Edits to a minibinder against a Bacteroidota tetratricopeptide repeat protein

The target was a tetratricopeptide repeat protein from Bacteroidota.

Target sequence: MKTYEEFLDTIKQSTPPKELSTHLLALWYDANNDWDKAHKYVDGPTDPTSHWIHAYLHRKEGDMANADYWYKRADKVRPDISLDEEWALIAKKLISLTR

Starting binder sequence: LLEGITEEEYDHIKDFARELLVERFGYSEEEVEEDEEVDELIEEAIEAAYVRAIESARERGRPFYGDHIMRFLPEVVEEYLEQQ

A model of the two together, with the target as the first chain:
Amino acid sequence: MKTYEEFLDTIKQSTPPKELSTHLLALWYDANNDWDKAHKYVDGPTDPTSHWIHAYLHRKEGDMANADYWYKRADKVRPDISLDEEWALIAKKLISLTR
Amino acid sequence: LLEGITEEEYDHIKDFARELLVERFGYSEEEVEEDEEVDELIEEAIEAAYVRAIESARERGRPFYGDHIMRFLPEVVEEYLEQQ
């Protein structure tokens, strides 16, 4: 996946592109309103980016105690930006790292 | 350990409970790490929260996840301490 805009175009598809990383798959399923599947991709991994997405998903569902637990493990604090803005921020960071 | 919960998941749930007691319920870090009565409270609260998480997942027709135990822990702990 080369650009953020290319990733956004994939959200409209019925299935995710095969080349998506596990992090981008989590964001793809979240954008397609499948919170449970998005959560499954980030529930086991121990890297900080998985923890960040994990925290975001719990913020989205309104579980702030759970969210803050995972933000801390991502070396972050719960942000004041909107959920849509955070989703975009994570996606842009992930795509910039694959370049 | 609780059925369907890995040791790693249980460790995260215990860490969450310890942080909860320190940050919200006035316990010291020493108490949550070393006090056997506090550890028993934590384990009992986790078991009660586990039952609630299982029932919630069943009622919603959704998969059970270990971190759903964390969702119910604050209310379970509050109820336990109100009964003390």

The structures and binding outcomes described here were all predicted computationally, and none was measured.

Design 1, D15L/F16D, scored below the starting design. In the binder's first helix, F16 had rested against target A65 and Y69, while D15 only grazed target Y69 and R73. The variant could not be placed reliably on the target. Putting a carboxylate in place of a phenyl ring on this largely nonpolar patch was a likely cost, although the two edits were not separated.

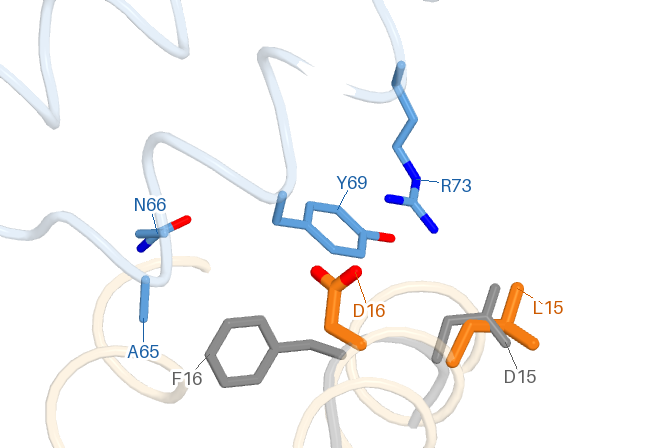
D15L/F16D laid onto the earlier design's pose, with old side chains in gray, new ones in orange and target A65, N66, Y69 and R73 in blue. Only one of the repeated predictions is pictured each time, with dashes for its possible hydrogen bonds; the discussion ignores those that don't recur across predictions.

Design 2 introduced P63H, which was predicted to be harmless. The proline, in a binder loop, had lain against target D36, whereas the histidine found no lasting partner. That contact therefore seemed to contribute little. The starting design remained the best design so far.

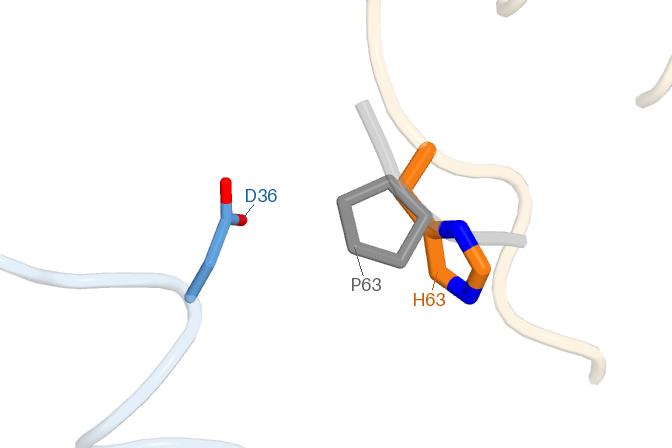
P63H beside target D36.

With E9Q/Y65H in design 3, predicted binding was improved. Binder E9, in the first helix, had sat near the like charge of target D43, and the neutral glutamine formed a hydrogen bond there instead. In the loop, binder Y65 had hydrogen-bonded to the backbone of target D36. H65 also bonded to D36 and stayed against target D36 and H39, while binder H68 gained contact with target W35. Relief of repulsion was a plausible cause, but either edit could have contributed. Both were carried forward.

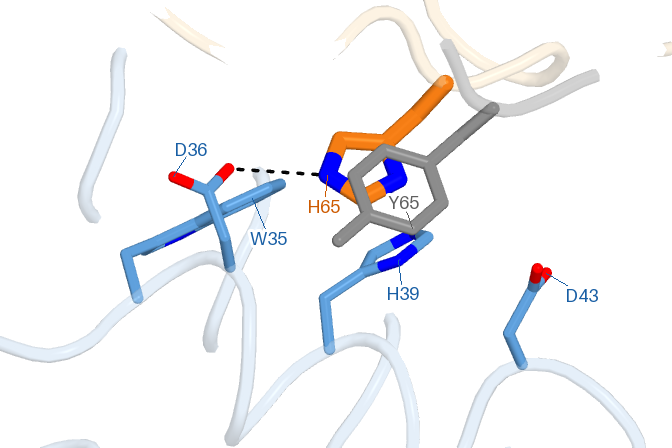
Y65H with target W35, D36, H39 and D43.

Design 4, H65M/D67N, scored below design 3. Binder D67, in the fourth helix, had formed hydrogen bonds with target H39, H54 and H58, as well as a backbone hydrogen bond with target N66. No dependable binding mode emerged for the variant. Asparagine lacked the charge that probably suited this histidine cluster, and methionine was a poor substitute for the hydrogen bonding of H65, so either could have been responsible.

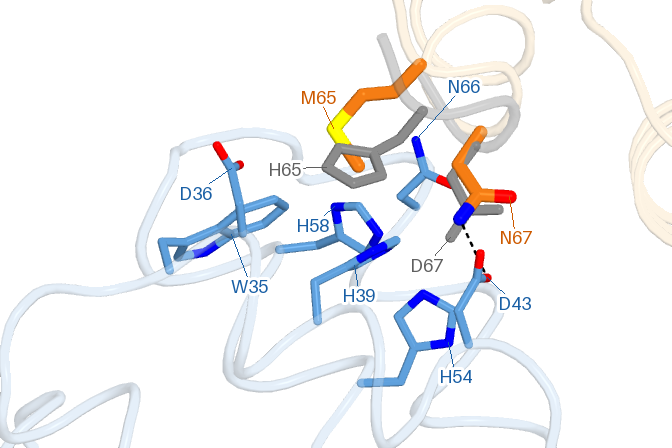
H65M/D67N with target D36, H39, H54, H58 and N66.

Design 5 carried R62Q alone, and predicted binding was greatly reduced. The binder's loop arginine had formed a salt bridge with target D36, and without it the binder's position became uncertain. Glutamine is polar but shorter and uncharged, which suggested that this site needed the charge or reach of arginine.

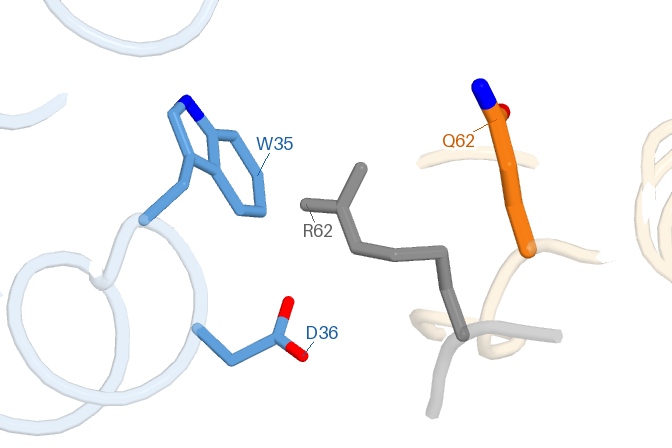
R62Q near target W35 and D36.

In design 6, E19R was predicted to be very harmful. Binder E19 had extended from the first helix to form salt bridges with target K72 and R73. The variant gave no trustworthy complex, but reversing the charge presumably turned attraction to this basic pair into repulsion.

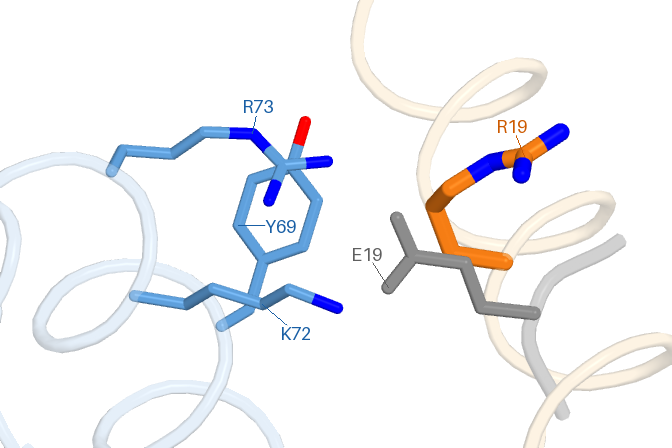
E19R with target Y69, K72 and R73.

Design 7, D67H, scored below the best design so far, and its orientation on the target was unresolved. This single edit showed that replacing the binder's aspartate could be costly by itself. A small carboxylate probably accepted hydrogen bonds from target H39, H54 and H58 more readily than a bulkier, mostly neutral imidazole could.

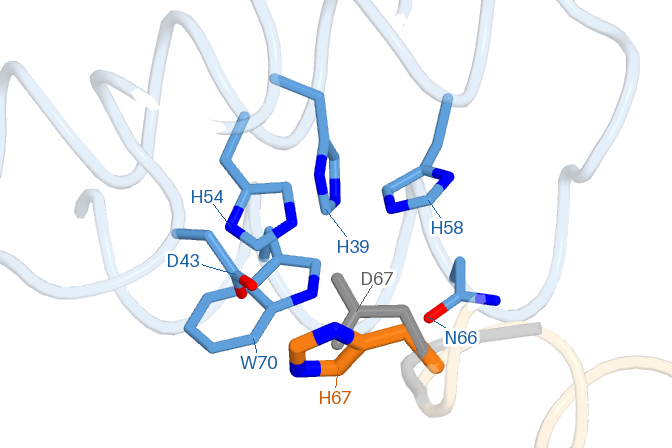
D67H among target H39, H54, H58 and N66.

Design 8 combined H12I/D67G and scored far below design 3. Binder H12, in the first helix, had hydrogen-bonded to target Y69 and nestled against target Y69 and W70. Isoleucine offered neither a ring nor a polar side chain, and glycine left nothing to reach the target's histidines. With no reliable placement of the variant, the loss could not be divided between the edits.

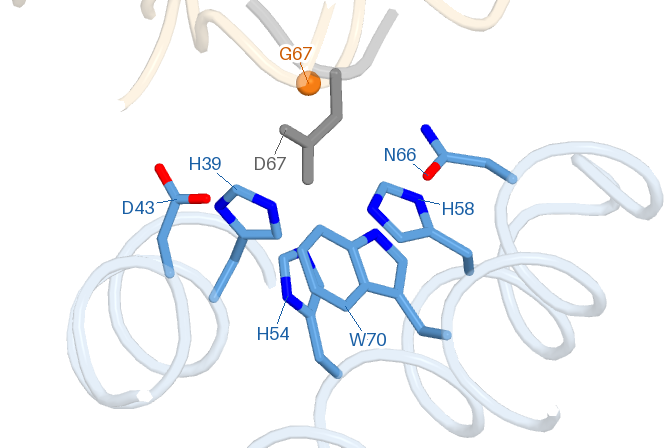
D67G with target H39, H54, H58 and W70.

For design 9, R62V/D67N, predicted binding was sharply reduced. The edits removed the binder charges facing target D36 and the histidine cluster, and no convincing arrangement of the two proteins was found. The result agreed with the earlier losses at both positions, without showing what asparagine alone would have done.

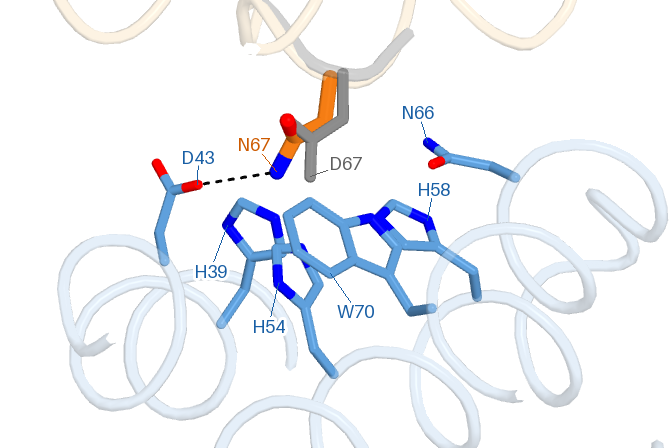
D67N with target H39, H54, H58 and N66.

Design 10, D11E, left predicted binding essentially unchanged. Neither acid at this position in the binder's first helix engaged the target consistently, which probably explained the tolerance. A hydrogen bond appeared between binder H65 and target H39 without evident benefit, and design 3 remained the best design so far.

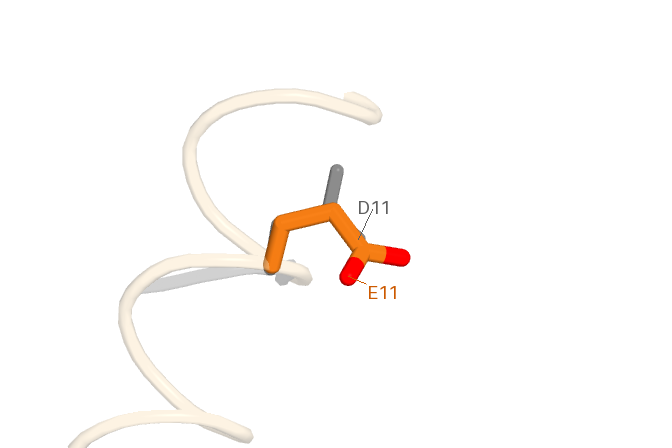
D11E, with no target residue close enough to be drawn.

In design 11, D15G/M70R/R71Q was predicted to be harmful. In the binder's fourth helix, M70 had leaned on target N66 and Y69, and R71 on target D63, while binder D15 lay at the fringe of the interface. The variant's contacts could not be established. Glycine may have weakened the first helix, arginine may have fitted the methionine's site poorly, or glutamine may have given up a useful charge near D63.

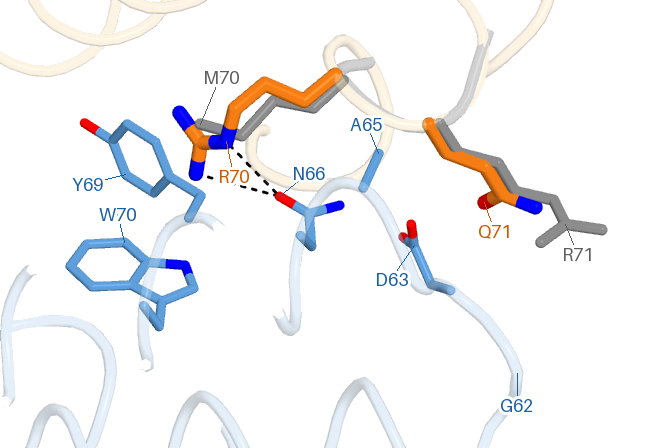
M70R/R71Q with target D63, A65, N66 and Y69.

Design 12, E8Q, scored above design 3. Binder E8, early in the first helix, had only brushed G44 and T46 in a target loop, whereas Q8 hydrogen-bonded to the backbone of G44. An amide can donate a hydrogen bond to a backbone carbonyl, which a carboxylate cannot, and this may have explained the gain. The close approach of binder D67 to the like charge of target D43 also disappeared. The edit was retained.

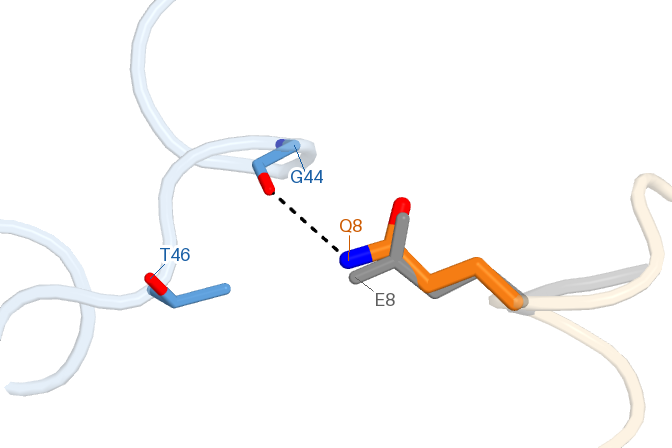
E8Q beside target G44 and T46.

Design 13 added A48V/M70I, and the pair was predicted to be helpful. Binder M70 had contacted target N66 and Y69, while I70 settled against target A65 and N66. The compact, branched side chain may have fitted that helical surface more snugly. Binder position 48, in the third helix, had no regular target contact before or after, though an effect of valine on the fold remained possible. This became the best design so far.

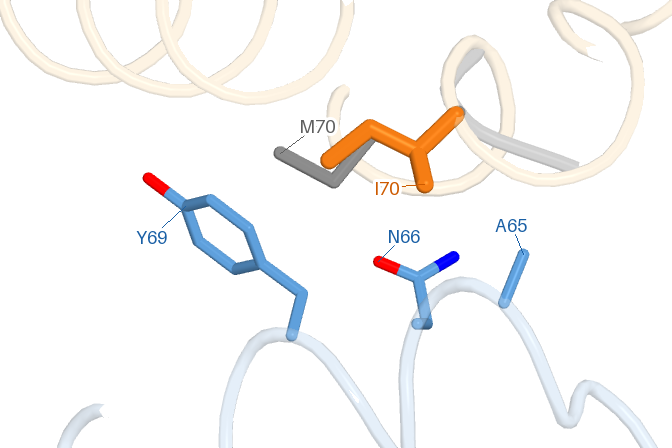
M70I against target A65, N66 and Y69.

With H12S/I13A in design 14, predicted binding was reduced. Binder S12 still touched target Y69, but the hydrogen bonds to it and the contact with target W70 were gone. Binder position 13 stayed out of the interface, although alanine could have altered packing within the binder. Contacts regained by binder Q9, H65 and I70, with target D43, D36 and Y69 respectively, did not compensate.

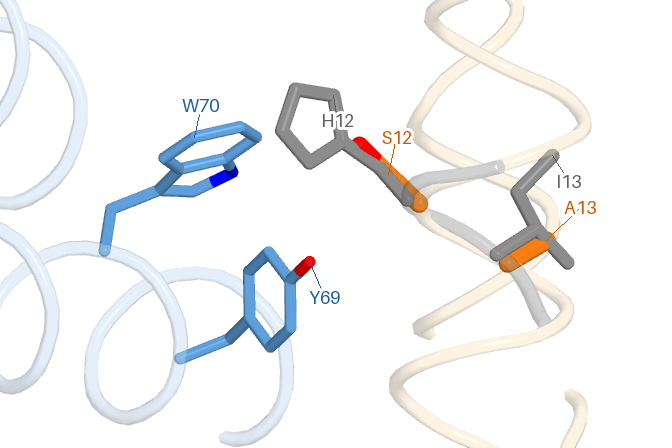
H12S/I13A near target Y69 and W70.

Design 15, D15Y/D67K, scored far below design 13 and had no well-defined position on the target. A long, positive lysine was probably ill suited to the target histidines that binder D67 had engaged, in keeping with the losses in every other design that replaced this aspartate. The bulky tyrosine near target Y69 and R73 may also have contributed.

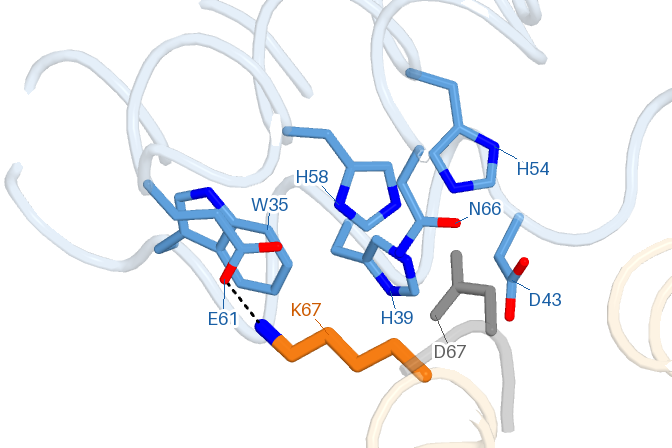
D67K with target H39, H54, H58 and E61.

Design 16 carried I5V/R60K/Y80M, and predicted binding was improved. These binder positions lay in a loop, the third helix and the fourth helix, respectively, and none held a target contact before or after. Elsewhere, binder Q8 and D15 came to rest against target G44 and Y69, respectively, and binder R62 gained a salt bridge with target E61. A subtle adjustment of the fold was possible, but the contacts did not reveal which edit mattered or how. All three were carried forward.

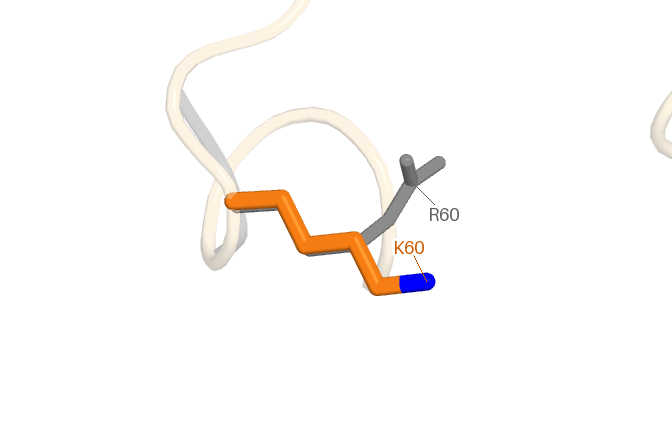
R60K, with no target residue near enough to be shown.

In design 17, H12M/E19Y was predicted to be strongly harmful. Binder M12 preserved the packing with target Y69 and W70 but lost the hydrogen bonds to Y69. Binder Y19 only skimmed target K72, where glutamate had paired with both K72 and R73. The salt bridge from binder E23 to K72 also vanished, as did the packing of binder Q8 and D15. New hydrogen bonds from binder D15 to target Y69 and from binder H65 to target H39 apparently could not offset these losses.

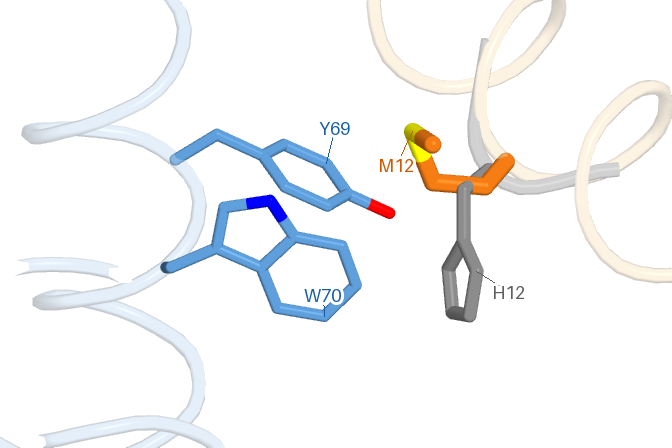
H12M against target Y69 and W70.

Design 18, E36G, scored about level with design 16 and was not adopted. This position in the binder's third helix made no persistent contact with the target as either residue. Glycine can destabilize a helix, but no such cost was apparent in the prediction.

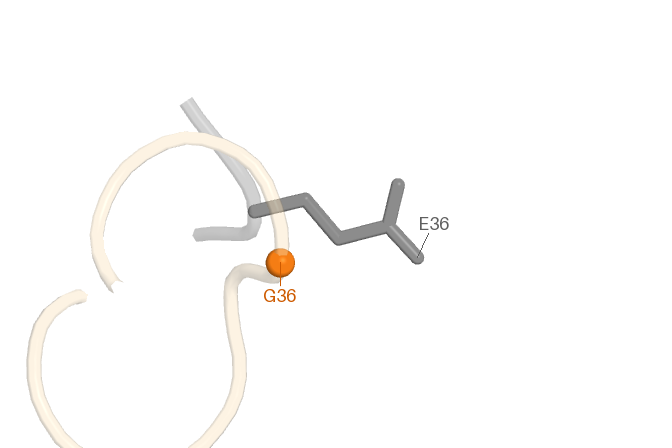
E36G, with no target residue within drawing range.

The best design overall was design 16, which carried I5V/E8Q/E9Q/A48V/R60K/Y65H/M70I/Y80M. It scored far above the starting design, and its interface was predicted with confidence.

Final binder sequence: LLEGVTEQQYDHIKDFARELLVERFGYSEEEVEEDEEVDELIEEAIEVAYVRAIESAREKGRPFHGDHIIRFLPEVVEEMLEQQ

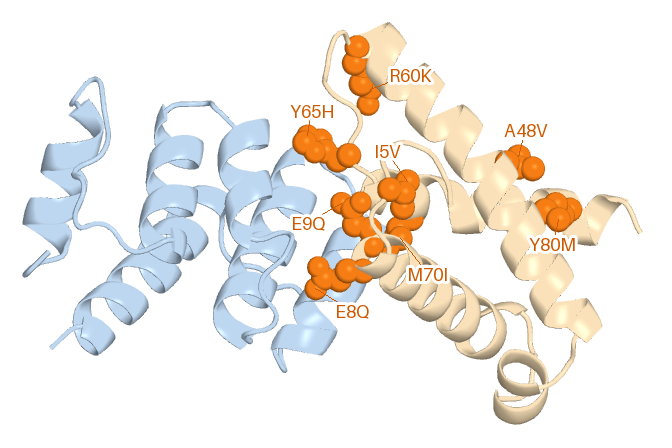
The final complex, with the target in pale blue, the binder in pale orange and side chains that differ from the start as orange spheres.

Taken together, the predictions favored a binder with three charged anchors, each supported by a single edit. These were an acid at position 19 for target K72 and R73, an arginine at 62 for target D36 and, in the final complex, E61, and an aspartate at 67 for target H39, H54 and H58. Around target A65, N66, Y69 and W70, they favored a hydrogen-bonding ring at binder position 12, a nonpolar ring at 16 and a hydrophobic side chain such as isoleucine at 70, although this evidence came from combined edits.

Near target D43 and G44, neutral amides were preferred to acids, clearly at binder position 8 and less certainly at 9, whose hydrogen bond was absent from the final complex. Binder H65 and H68 added packing and hydrogen bonds around target W35, D36, H39 and E61, while binder positions 11, 36 and 63 tolerated the substitutions tried. The changes to avoid, according to the predictions, were neutralizing or reversing the anchor charges, and probably also removing the rings beside target Y69 or introducing charge at binder positions 16 and 70.